A tryptophan on a β-strand stands out in this antibody's site on small ribosomal subunit protein bS6 from the Microgenomates group. All structures and changes in binding described here come from computation, and none has been checked by measurement.

Target sequence: MQKYELTLVLDGKDSAAKKKAVTESIEKIVALGKGKINKANEWGVRDLAYKIGKSTSGVYLHFPLELETEVAQNLLAKIRANEDIIRHLLVKQGR

Starting antibody Fv: VH: EVQLLESGGGLVQPGGSLRLSCAASGFTLKRYFMAWVRQAPGKGLEWVSLLDQFTGSTYYADSVKGRFTISRDNSKNTLFLQMNRLRVEDTAVYFCVRVDIGEGFIMDLWGRGTLVTVSS VL: DIQMTQSPSTLSASVGDRVTMTCRASQTIDNHLAWYQQKPGKAPKLLIYQANKLQSGIPSRFSGSGSGTEFTLTISSLQPDDVATYYCQQNWVGYTFGLGTKVEIK

Predicted starting complex, target first:
């Protein structure tokens, strides 16, 4: 198990249902990989420093994770394929 | 006009401590992730630390974890790096770096750097 | 950690030459690759992000290509102002830099 910090950026105008669906998708991938997800945090809507496509604001979701390296790679592939996720950052927290 | 300016570098003995400051101007620090990247003399670049301005989460390279602490004072638009238990291997120019979220967490703005020398 | 290997370590060329240098990742990083230019005594400057997108204010003679594990930075017509060390950097998982390619005029 390795500790990771995941940050996701979604369109700031996305519905609560869409944000919940993204959160549940992350939780499902982590659970299937027998990882651990600590409490996800939503930091609300922020104006983006730059326009991303049509989005001028973003909502930030943050997930403290414990994953095997293989599961982290699978998670990144799923995130990359999810059109509702504008941007992502995954940082390995070393032991 | 948009710039980062590091200060606080200098000569320190092994085991000592040093605190770096990075003053931001022309933009608001709290709207970006911020990082420290270092470069040993004549060597390449090494990421040191990252601060998530939204969650307050801090991230460190294994080589500095437990010894360095990244922090900020948003009211002064200033980033800090507290460096404890310094080693000769920590000798480097330290760059303050802005991380732009909109284009994929890229390091789009770098300060001039401040030199830290750890020597007996 | 994801290791970044740059080649060549030093590259000598004439003004006007087309110059290429490469960066290899130890695992796939998709398109999460940036290129930086650093002149002696100066901070690095972002040239290319997301493998092939030119940063604002960077001359169009610079271009990037590649995905997955293999990436290339090209200078279509080398200028004296391009003498520098060039670093690649991945941000797929954390941040890791290559060791650089030093470009010289012969």
């Amino acid at each position: 198990m390795q500790k990771y910090e995941l940050t996701l950026v979604l369109d700031g105008k996305d519905s609560a249902a869409k944000k919940k669906a993204v959160t549940e998708s992350i939780e499902k991938i982590v659970a299937l990989g027998k990882g651990k997800i600590n409490k996800a945090n939503e930091w609300g809507v922020r104006d983006l420093a730059y326009k991303i496509g049509k989005s001028t604001s973003g909502v930030y979701l943050h997930f403290p994770l414990e994953l095997e390296t293989e599961v982290a790679q699978n998670l990144l592939a799923k995130i990359r394929a999810n059109e509702d996720i504008i941007r992502h950052l995954l940082v390995k927290q070393g032991r | 006009e948009v710039q980062l300016l590091e200060s606080g570098g200098g000569l320190v003995q092994p085991g000592g401590s040093l605190r770096l400051s990075c003053a931001a101007s022309g933009f608001t620090l709290k709207r970006y992730f911020m990082a420290w990247v270092r470069q040993a003399p004549g060597k390449g670049l090494e990421w040191v630390s990252l601060l998530d301005q939204f969650t307050g989460s801090t991230y460190y390279a294994d080589s500095v974890k437990g010894r360095f602490t990244i922090s900020r004072d948003n009211s002064k638009n200033t980033l800090f790096l507290q460096m404890n238990r310094l080693r000769v291997e920590d000798t480097a120019v330290y760059f303050c770096v802005r991380v732009d979220i909109g284009e994929g967490f890229i390091m789009d703005l770098w300060g001039r750097g401040t030199l830290v020398t750890v020597s007996s | 950690d994801i290791q970044m290997t740059q080649s060549p370590s030093t590259l000598s060329a004439s003004v006007g030459d087309r110059v290429t240098m490469t960066c290899r990742a130890s695992q796939t990083i998709d398109n999460h690759l940036a290129w930086y230019q650093q002149k002696p005594g100066k901070a690095p400057k972002l040239l290319i992000y997301q493998a092939n997108k030119l940063q604002s204010g960077i001359p169009s003679r610079f271009s990037g290509s590649g995905s997955g594990t293999e990436f290339t930075l090209t200078i279509s017509s080398l200028q004296p102002d391009d003498v520098a060390t060039y670093y690649c950097q991945q941000n797929w998982v954390g941040y890791t830099f290559g060791l650089g390619t030093k470009v010289e005029i012969k």

Numbering is sequential along each chain, and antibody residues are marked heavy or light. That tryptophan, target Trp43, initially lies against heavy CDR-H2. Each design is compared with the parent sequence, the best one up to that point.

Were the binder to carry heavy Thr55→Ile + Gly102→Ser + Phe105→Leu, how would it fare?

Result: Likely far worse than the parent sequence. In the parent, heavy Thr55 packs against target Trp43 and His62, while in CDR-H3 the Gly102 backbone hydrogen-bonds to target Arg87 and Phe105 rests on target Thr7, Arg87, His88 and Leu89. The variant has no reliable bound model, and the blame cannot be divided from this design alone.

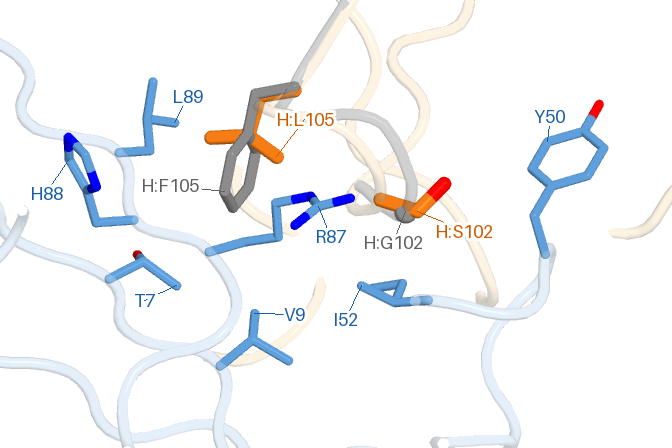
Heavy Phe105→Leu and Gly102→Ser, overlaid on the parent's pose near target Thr7, Arg87, His88 and Leu89, with old side chains gray, new ones orange and target residues blue. Here and below, any dashes link polar atoms that lie close in one sampled model; the text follows the consensus of the predictions, so the two can differ.

Should heavy Asp100→Tyr + Gly104→Asp be avoided?

Result: Yes, predicted binding drops sharply. In CDR-H3, Asp100 lies against target Tyr50 and Gly104 grazes target Arg87. An aspartate near that arginine looks attractive, yet no dependable pose emerges. Added bulk or lost glycine flexibility may disturb the loop.

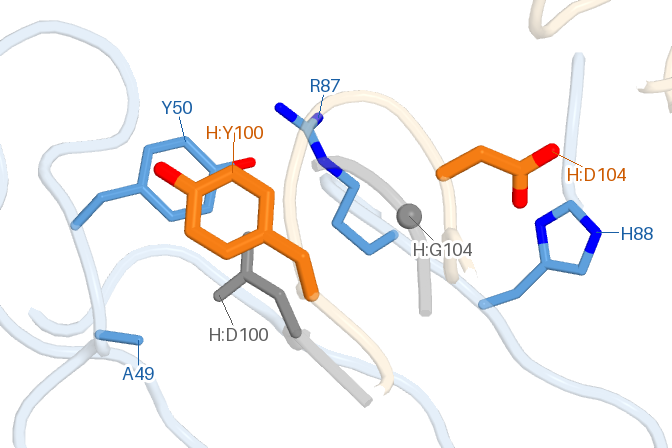
Heavy Asp100→Tyr and Gly104→Asp near target Tyr50 and Arg87.

Is heavy Phe105→Ile expected to increase affinity?

Result: No; a large decrease is expected. Isoleucine is hydrophobic too, but the complex can no longer be modelled with confidence. A branched side chain probably cannot cover target Thr7, His88 and Leu89 as the flat ring does.

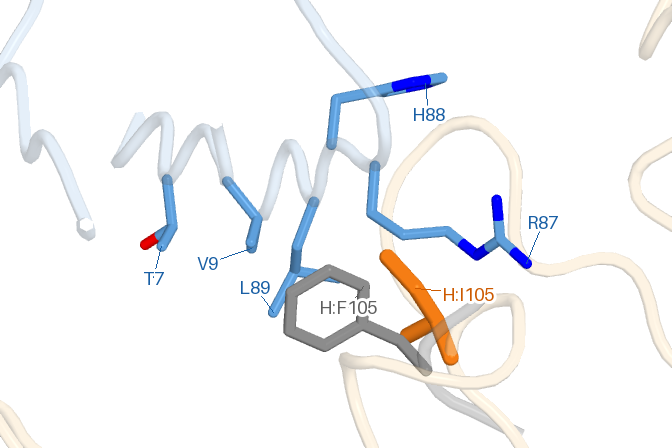
Heavy Phe105→Ile beside target Thr7, Arg87, His88 and Leu89.

Could you tell me whether heavy Phe54→Trp improves affinity?

Result: No, predicted affinity is about steady. This CDR-H2 phenylalanine packs against target Trp43, Arg46 and Tyr60, and tryptophan keeps the last two. The larger ring seems to fit without adding anything, so the parent is kept.

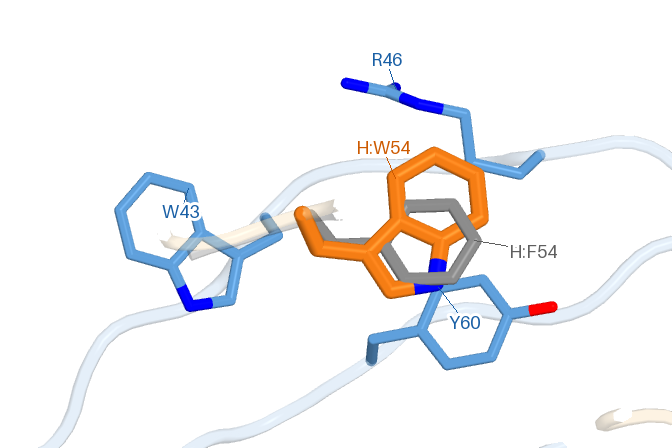
Heavy Phe54→Trp among target Trp43, Arg46 and Tyr60.

If we introduced heavy Tyr59→Gln + heavy Arg98→Phe + light Gly94→Trp, should we expect improvement?

Result: No, expect a steep decline. In the parent, heavy Tyr59 covers target Glu5, Val91 and Gln93, heavy Arg98 brushes target Tyr50, and light Gly94 in CDR-L3 makes a backbone-to-backbone hydrogen bond with target Leu90. The variant's placement is uncertain. Tryptophan could crowd that close backbone pairing, though it is not tested alone.

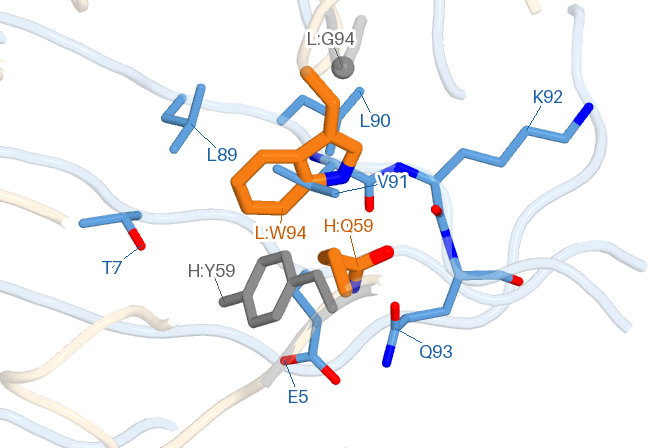
Heavy Tyr59→Gln and light Gly94→Trp, overlaid on the parent's pose near target Glu5, Leu90, Val91 and Gln93.

Would you expect heavy Tyr59→Val + heavy Phe105→Leu + light Trp92→Phe to loosen the binder's hold?

Result: Yes, the predicted hold loosens greatly, leaving no trustworthy pose. Both heavy positions lose their rings. Light Trp92 in CDR-L3 packs against target Leu76 and His88 and hydrogen-bonds to target Gln73, and phenylalanine lacks its indole donor. Any of these losses could matter.

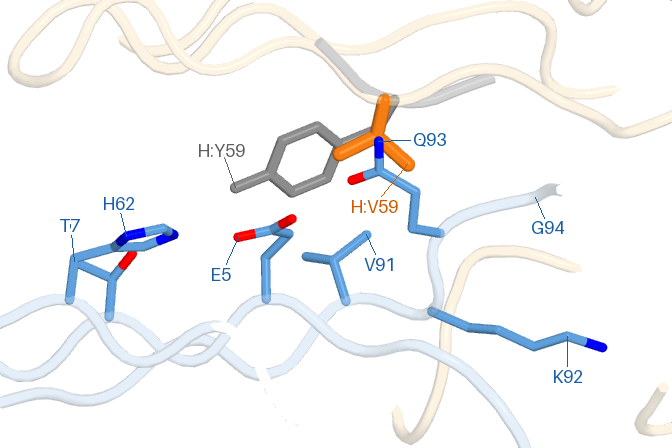
Heavy Tyr59→Val near target Glu5, Val91 and Gln93.

How would the binder fare with heavy Phe105→Leu alone?

Result: Likely far worse. Like isoleucine, leucine yields no convincing complex, suggesting that the patch around target Thr7 and Leu89 needs an aromatic ring. This substitution could by itself account for both earlier declines that include it, so its companions there remain unjudged.

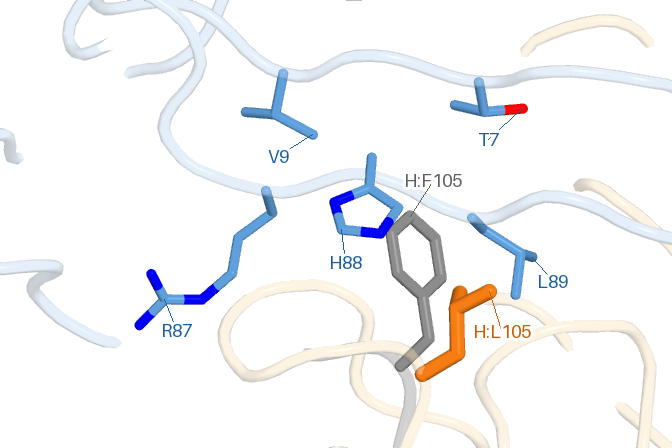
Heavy Phe105→Leu, overlaid on the parent's pose beside target Thr7, Arg87, His88 and Leu89.

Should heavy Phe33→Ala + Thr58→Leu + Ile101→Tyr be avoided?

Result: Yes, computed binding falls steeply. In the parent, heavy Phe33 in CDR-H1 rests on target Leu89, the heavy Thr58 backbone hydrogen-bonds to target Gln93, and heavy Ile101 meets target Tyr60. The variant settles into no clear pose. Alanine may leave a cavity and tyrosine may crowd its neighbours, but neither effect is isolated.

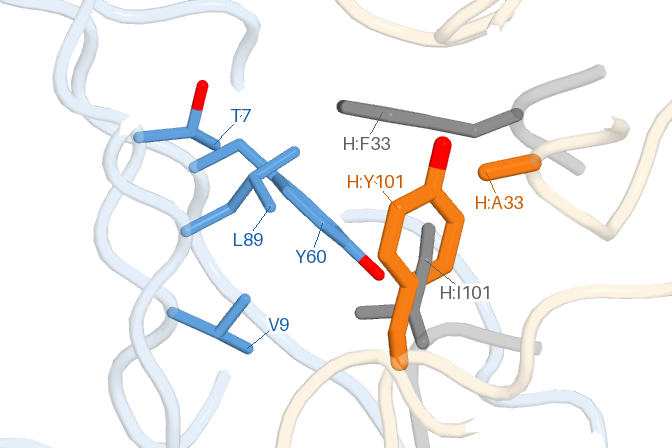
Heavy Ile101→Tyr and Phe33→Ala near target Tyr60 and Leu89.

Is light Asp30→Ser expected to increase affinity?

Result: No; little change is expected. This CDR-L1 aspartate forms a salt bridge with target Arg80, and serine offers a hydrogen bond instead. A neutral polar partner apparently serves about as well. The parent stays.

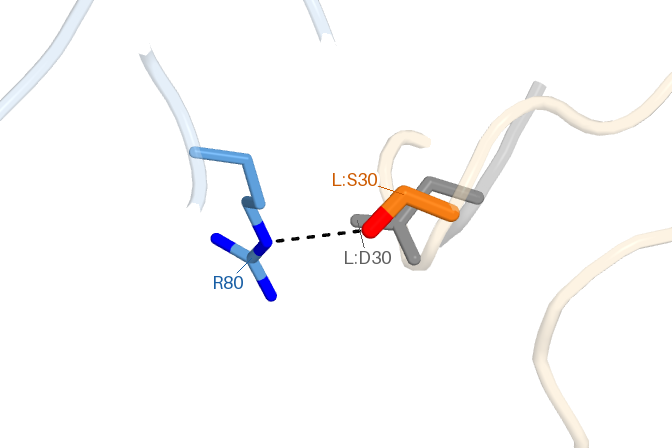
Light Asp30→Ser beside target Arg80.

Does heavy Tyr32→Phe + Tyr59→Arg improve affinity?

Result: No, predicted affinity drops. Heavy Tyr32, which touches target Ala49, loses its hydroxyl, and heavy position 59 gains a long, charged side chain. Arginine might have paired with target Glu5, but the model is too uncertain to show this or to explain the decline.

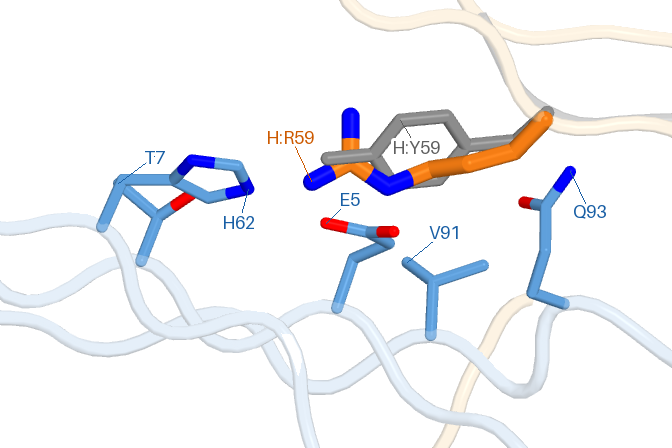
Heavy Tyr59→Arg near target Glu5, Val91 and Gln93.

If we introduced heavy Tyr59→Ala, should we expect improvement?

Result: Yes, a large improvement is expected, and this design becomes the parent sequence. Alanine only skims target Glu5, Val91, Lys92 and Gln93, but its neighbours gain contacts. Heavy framework Trp47 now packs against target Val91, and heavy Ser57 hydrogen-bonds to target Glu5 and His62. The tyrosine may have been holding the surfaces apart. Glutamine, valine and arginine are all larger than alanine, though each came with other substitutions that cloud the comparison.

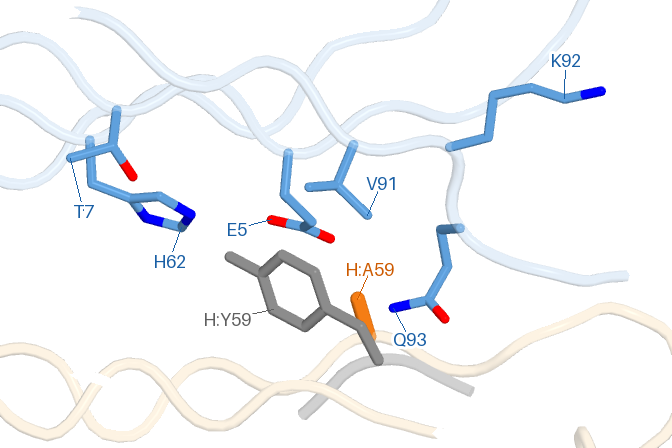
Heavy Tyr59→Ala near target Glu5, His62, Val91 and Gln93.

Would you expect light Val93→Glu to loosen the hold?

Result: Yes, it is predicted to loosen. This CDR-L3 valine packs against target Leu90 and Lys92, whereas glutamate hydrogen-bonds to target Gln73. A few contacts appear elsewhere, but others vanish, including heavy Phe54 with target Tyr60 and heavy Ser57 with target His62. A charge probably suits the surface of target Leu90 less well than a compact hydrophobic group.

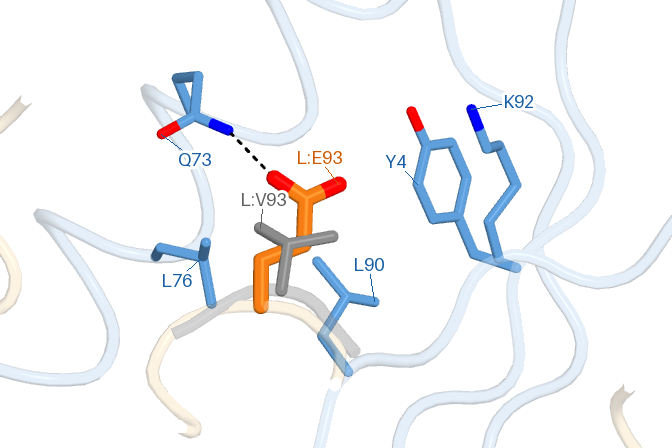
Light Val93→Glu near target Gln73, Leu90 and Lys92.

Were the binder to carry heavy Phe54→Glu, how would it compare with the parent?

Result: Likely far worse. Although target Arg46 offers a complementary charge, no credible pose is found. Since tryptophan is tolerated here, the surface formed by target Trp43, Arg46 and Tyr60 appears to favor a ring.

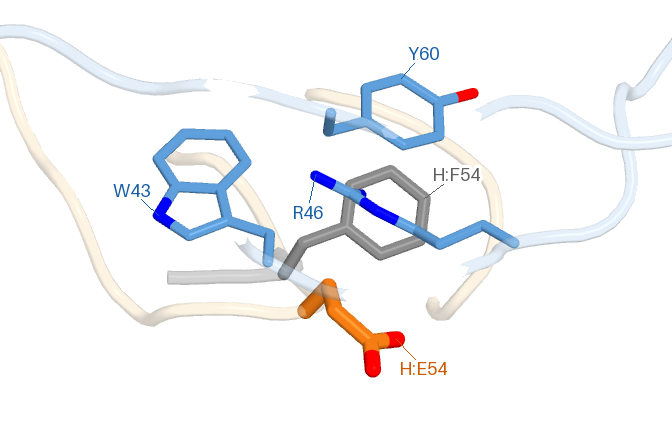
Heavy Phe54→Glu among target Trp43, Arg46 and Tyr60.

Should heavy Ser57→Arg + light Val93→Glu be avoided?

Result: As a pair, yes; predicted binding drops. Heavy Arg57 in CDR-H2 trades serine's hydrogen bonds for a salt bridge with target Glu5 and packing against target His62 and Pro64. Light Glu93 touches target Leu76 and Leu90 but lacks valine's contact with target Lys92, and light Trp92 loses its bond to target Gln73. The glutamate is unfavorable alone, so the arginine need not be at fault.

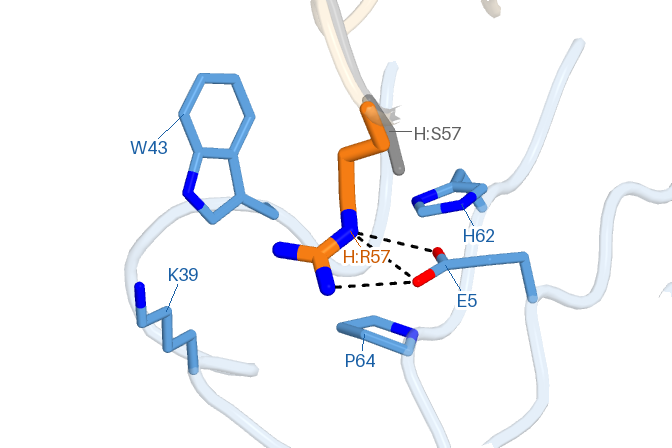
Heavy Ser57→Arg near target Glu5, His62 and Pro64.

Is heavy Leu50→Pro + heavy Ile101→Val + light Gln27→Leu expected to increase affinity?

Result: No; a large decrease is expected, with no well-defined complex. Heavy Leu50 lies at the edge of target Leu89 and Val91, and proline could distort its strand. Valine shortens the side chain that meets target Tyr60, while leucine cannot make light Gln27's hydrogen bond to target Gln73. Their separate costs are unknown.

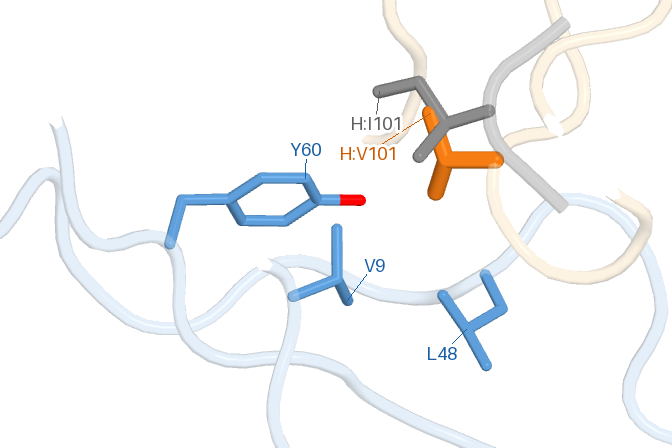
Heavy Ile101→Val near target Val9, Leu48 and Tyr60.

Could you tell me whether heavy Thr55→Ile + light Asn31→Asp improves affinity?

Result: Yes, predicted affinity improves, and both substitutions enter the parent sequence. Heavy Ile55 keeps threonine's packing against target Trp43 and His62 and also reaches target Asn41. Light Asn31 has no steady contact in the outgoing parent, whereas aspartate forms a salt bridge with target Arg80. Either gain, or both, may offset the lost contacts of heavy Tyr32 with target Ala49 and heavy Ser57 with target Glu5.

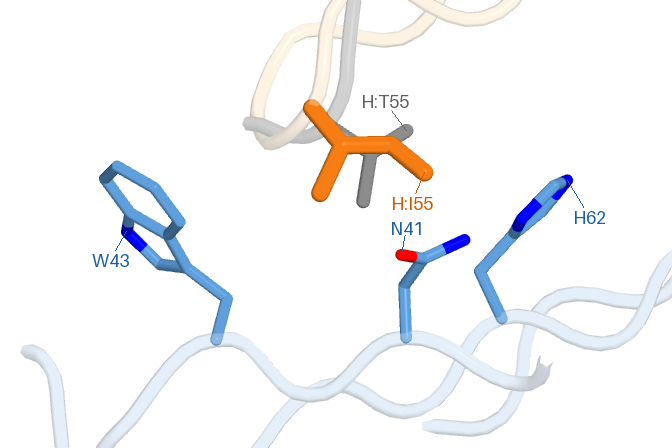
Heavy Thr55→Ile beside target Asn41, Trp43 and His62.

If we introduced heavy Asp52→Asn + heavy Ser57→Arg + light His32→Tyr, should we expect improvement?

Result: Yes, improvement is expected, and all three are kept. Light His32 in CDR-L1 scarcely reaches target Arg80 and His88, but tyrosine packs against target Arg87 and His88 and hydrogen-bonds to the latter's side chain and backbone. Heavy Arg57 again pairs with target Glu5 and lies along target His62 and Pro64. Heavy position 52 stays in only glancing contact. Target Arg87 gains a salt bridge with light Asp31 while losing heavy Gly102 and Phe105, and target Tyr60 exchanges heavy Phe54 for heavy Phe105. The credit belongs to the set.

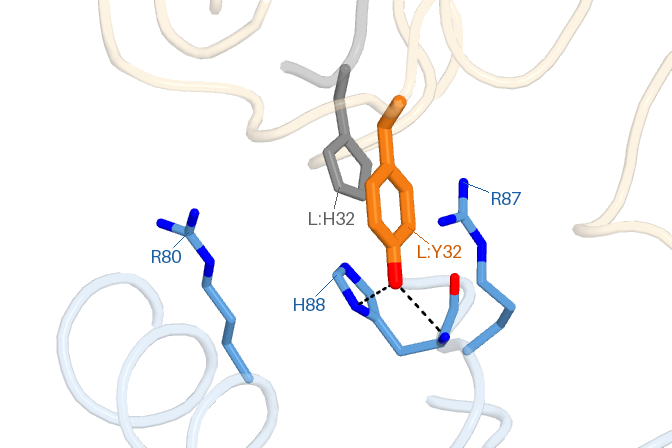
Light His32→Tyr near target Arg80, Arg87 and His88.

This last design is the best overall, predicted to bind far better than the start and modelled with a confident interface. It carries heavy Asp52→Asn + Thr55→Ile + Ser57→Arg + Tyr59→Ala and light Asn31→Asp + His32→Tyr.

Final sequence: VH: EVQLLESGGGLVQPGGSLRLSCAASGFTLKRYFMAWVRQAPGKGLEWVSLLNQFIGRTAYADSVKGRFTISRDNSKNTLFLQMNRLRVEDTAVYFCVRVDIGEGFIMDLWGRGTLVTVSS VL: DIQMTQSPSTLSASVGDRVTMTCRASQTIDDYLAWYQQKPGKAPKLLIYQANKLQSGIPSRFSGSGSGTEFTLTISSLQPDDVATYYCQQNWVGYTFGLGTKVEIK

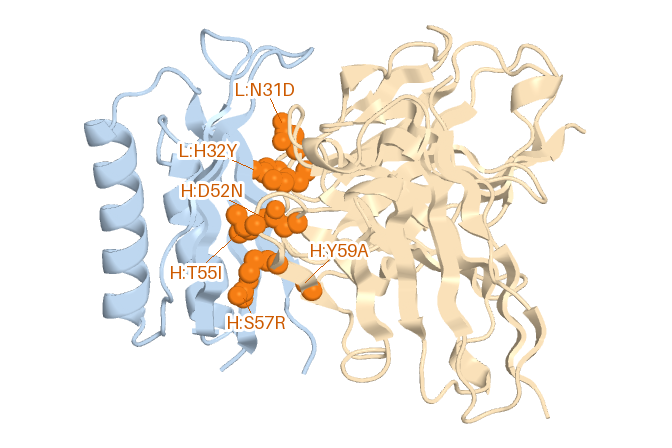
The whole final complex, with the target pale blue, the binder pale orange and side chains that differ from the start shown as orange spheres.

The predictions favor a binder that covers this target's strands with rings and compact hydrophobic groups. That means phenylalanine at heavy 105 over target Thr7, His88 and Leu89, an aromatic at heavy 54 near target Trp43, and valine at light 93 against target Leu90. Heavy 59 does best as a small alanine, which seems to let its neighbours close in. Light Trp92 and Gly94 hold the same strand as target Leu90, though neither is tested alone.

With evidence only from combinations, the predictions also favor heavy Ile55 against target Trp43, light Tyr32 against target His88, heavy Arg57 opposite target Glu5, and light Asp31 near target Arg80 and Arg87. Light 30 accepts aspartate or serine. They argue against leucine or isoleucine at heavy 105, and against glutamate at heavy 54 or light 93, even with a positive target residue close by.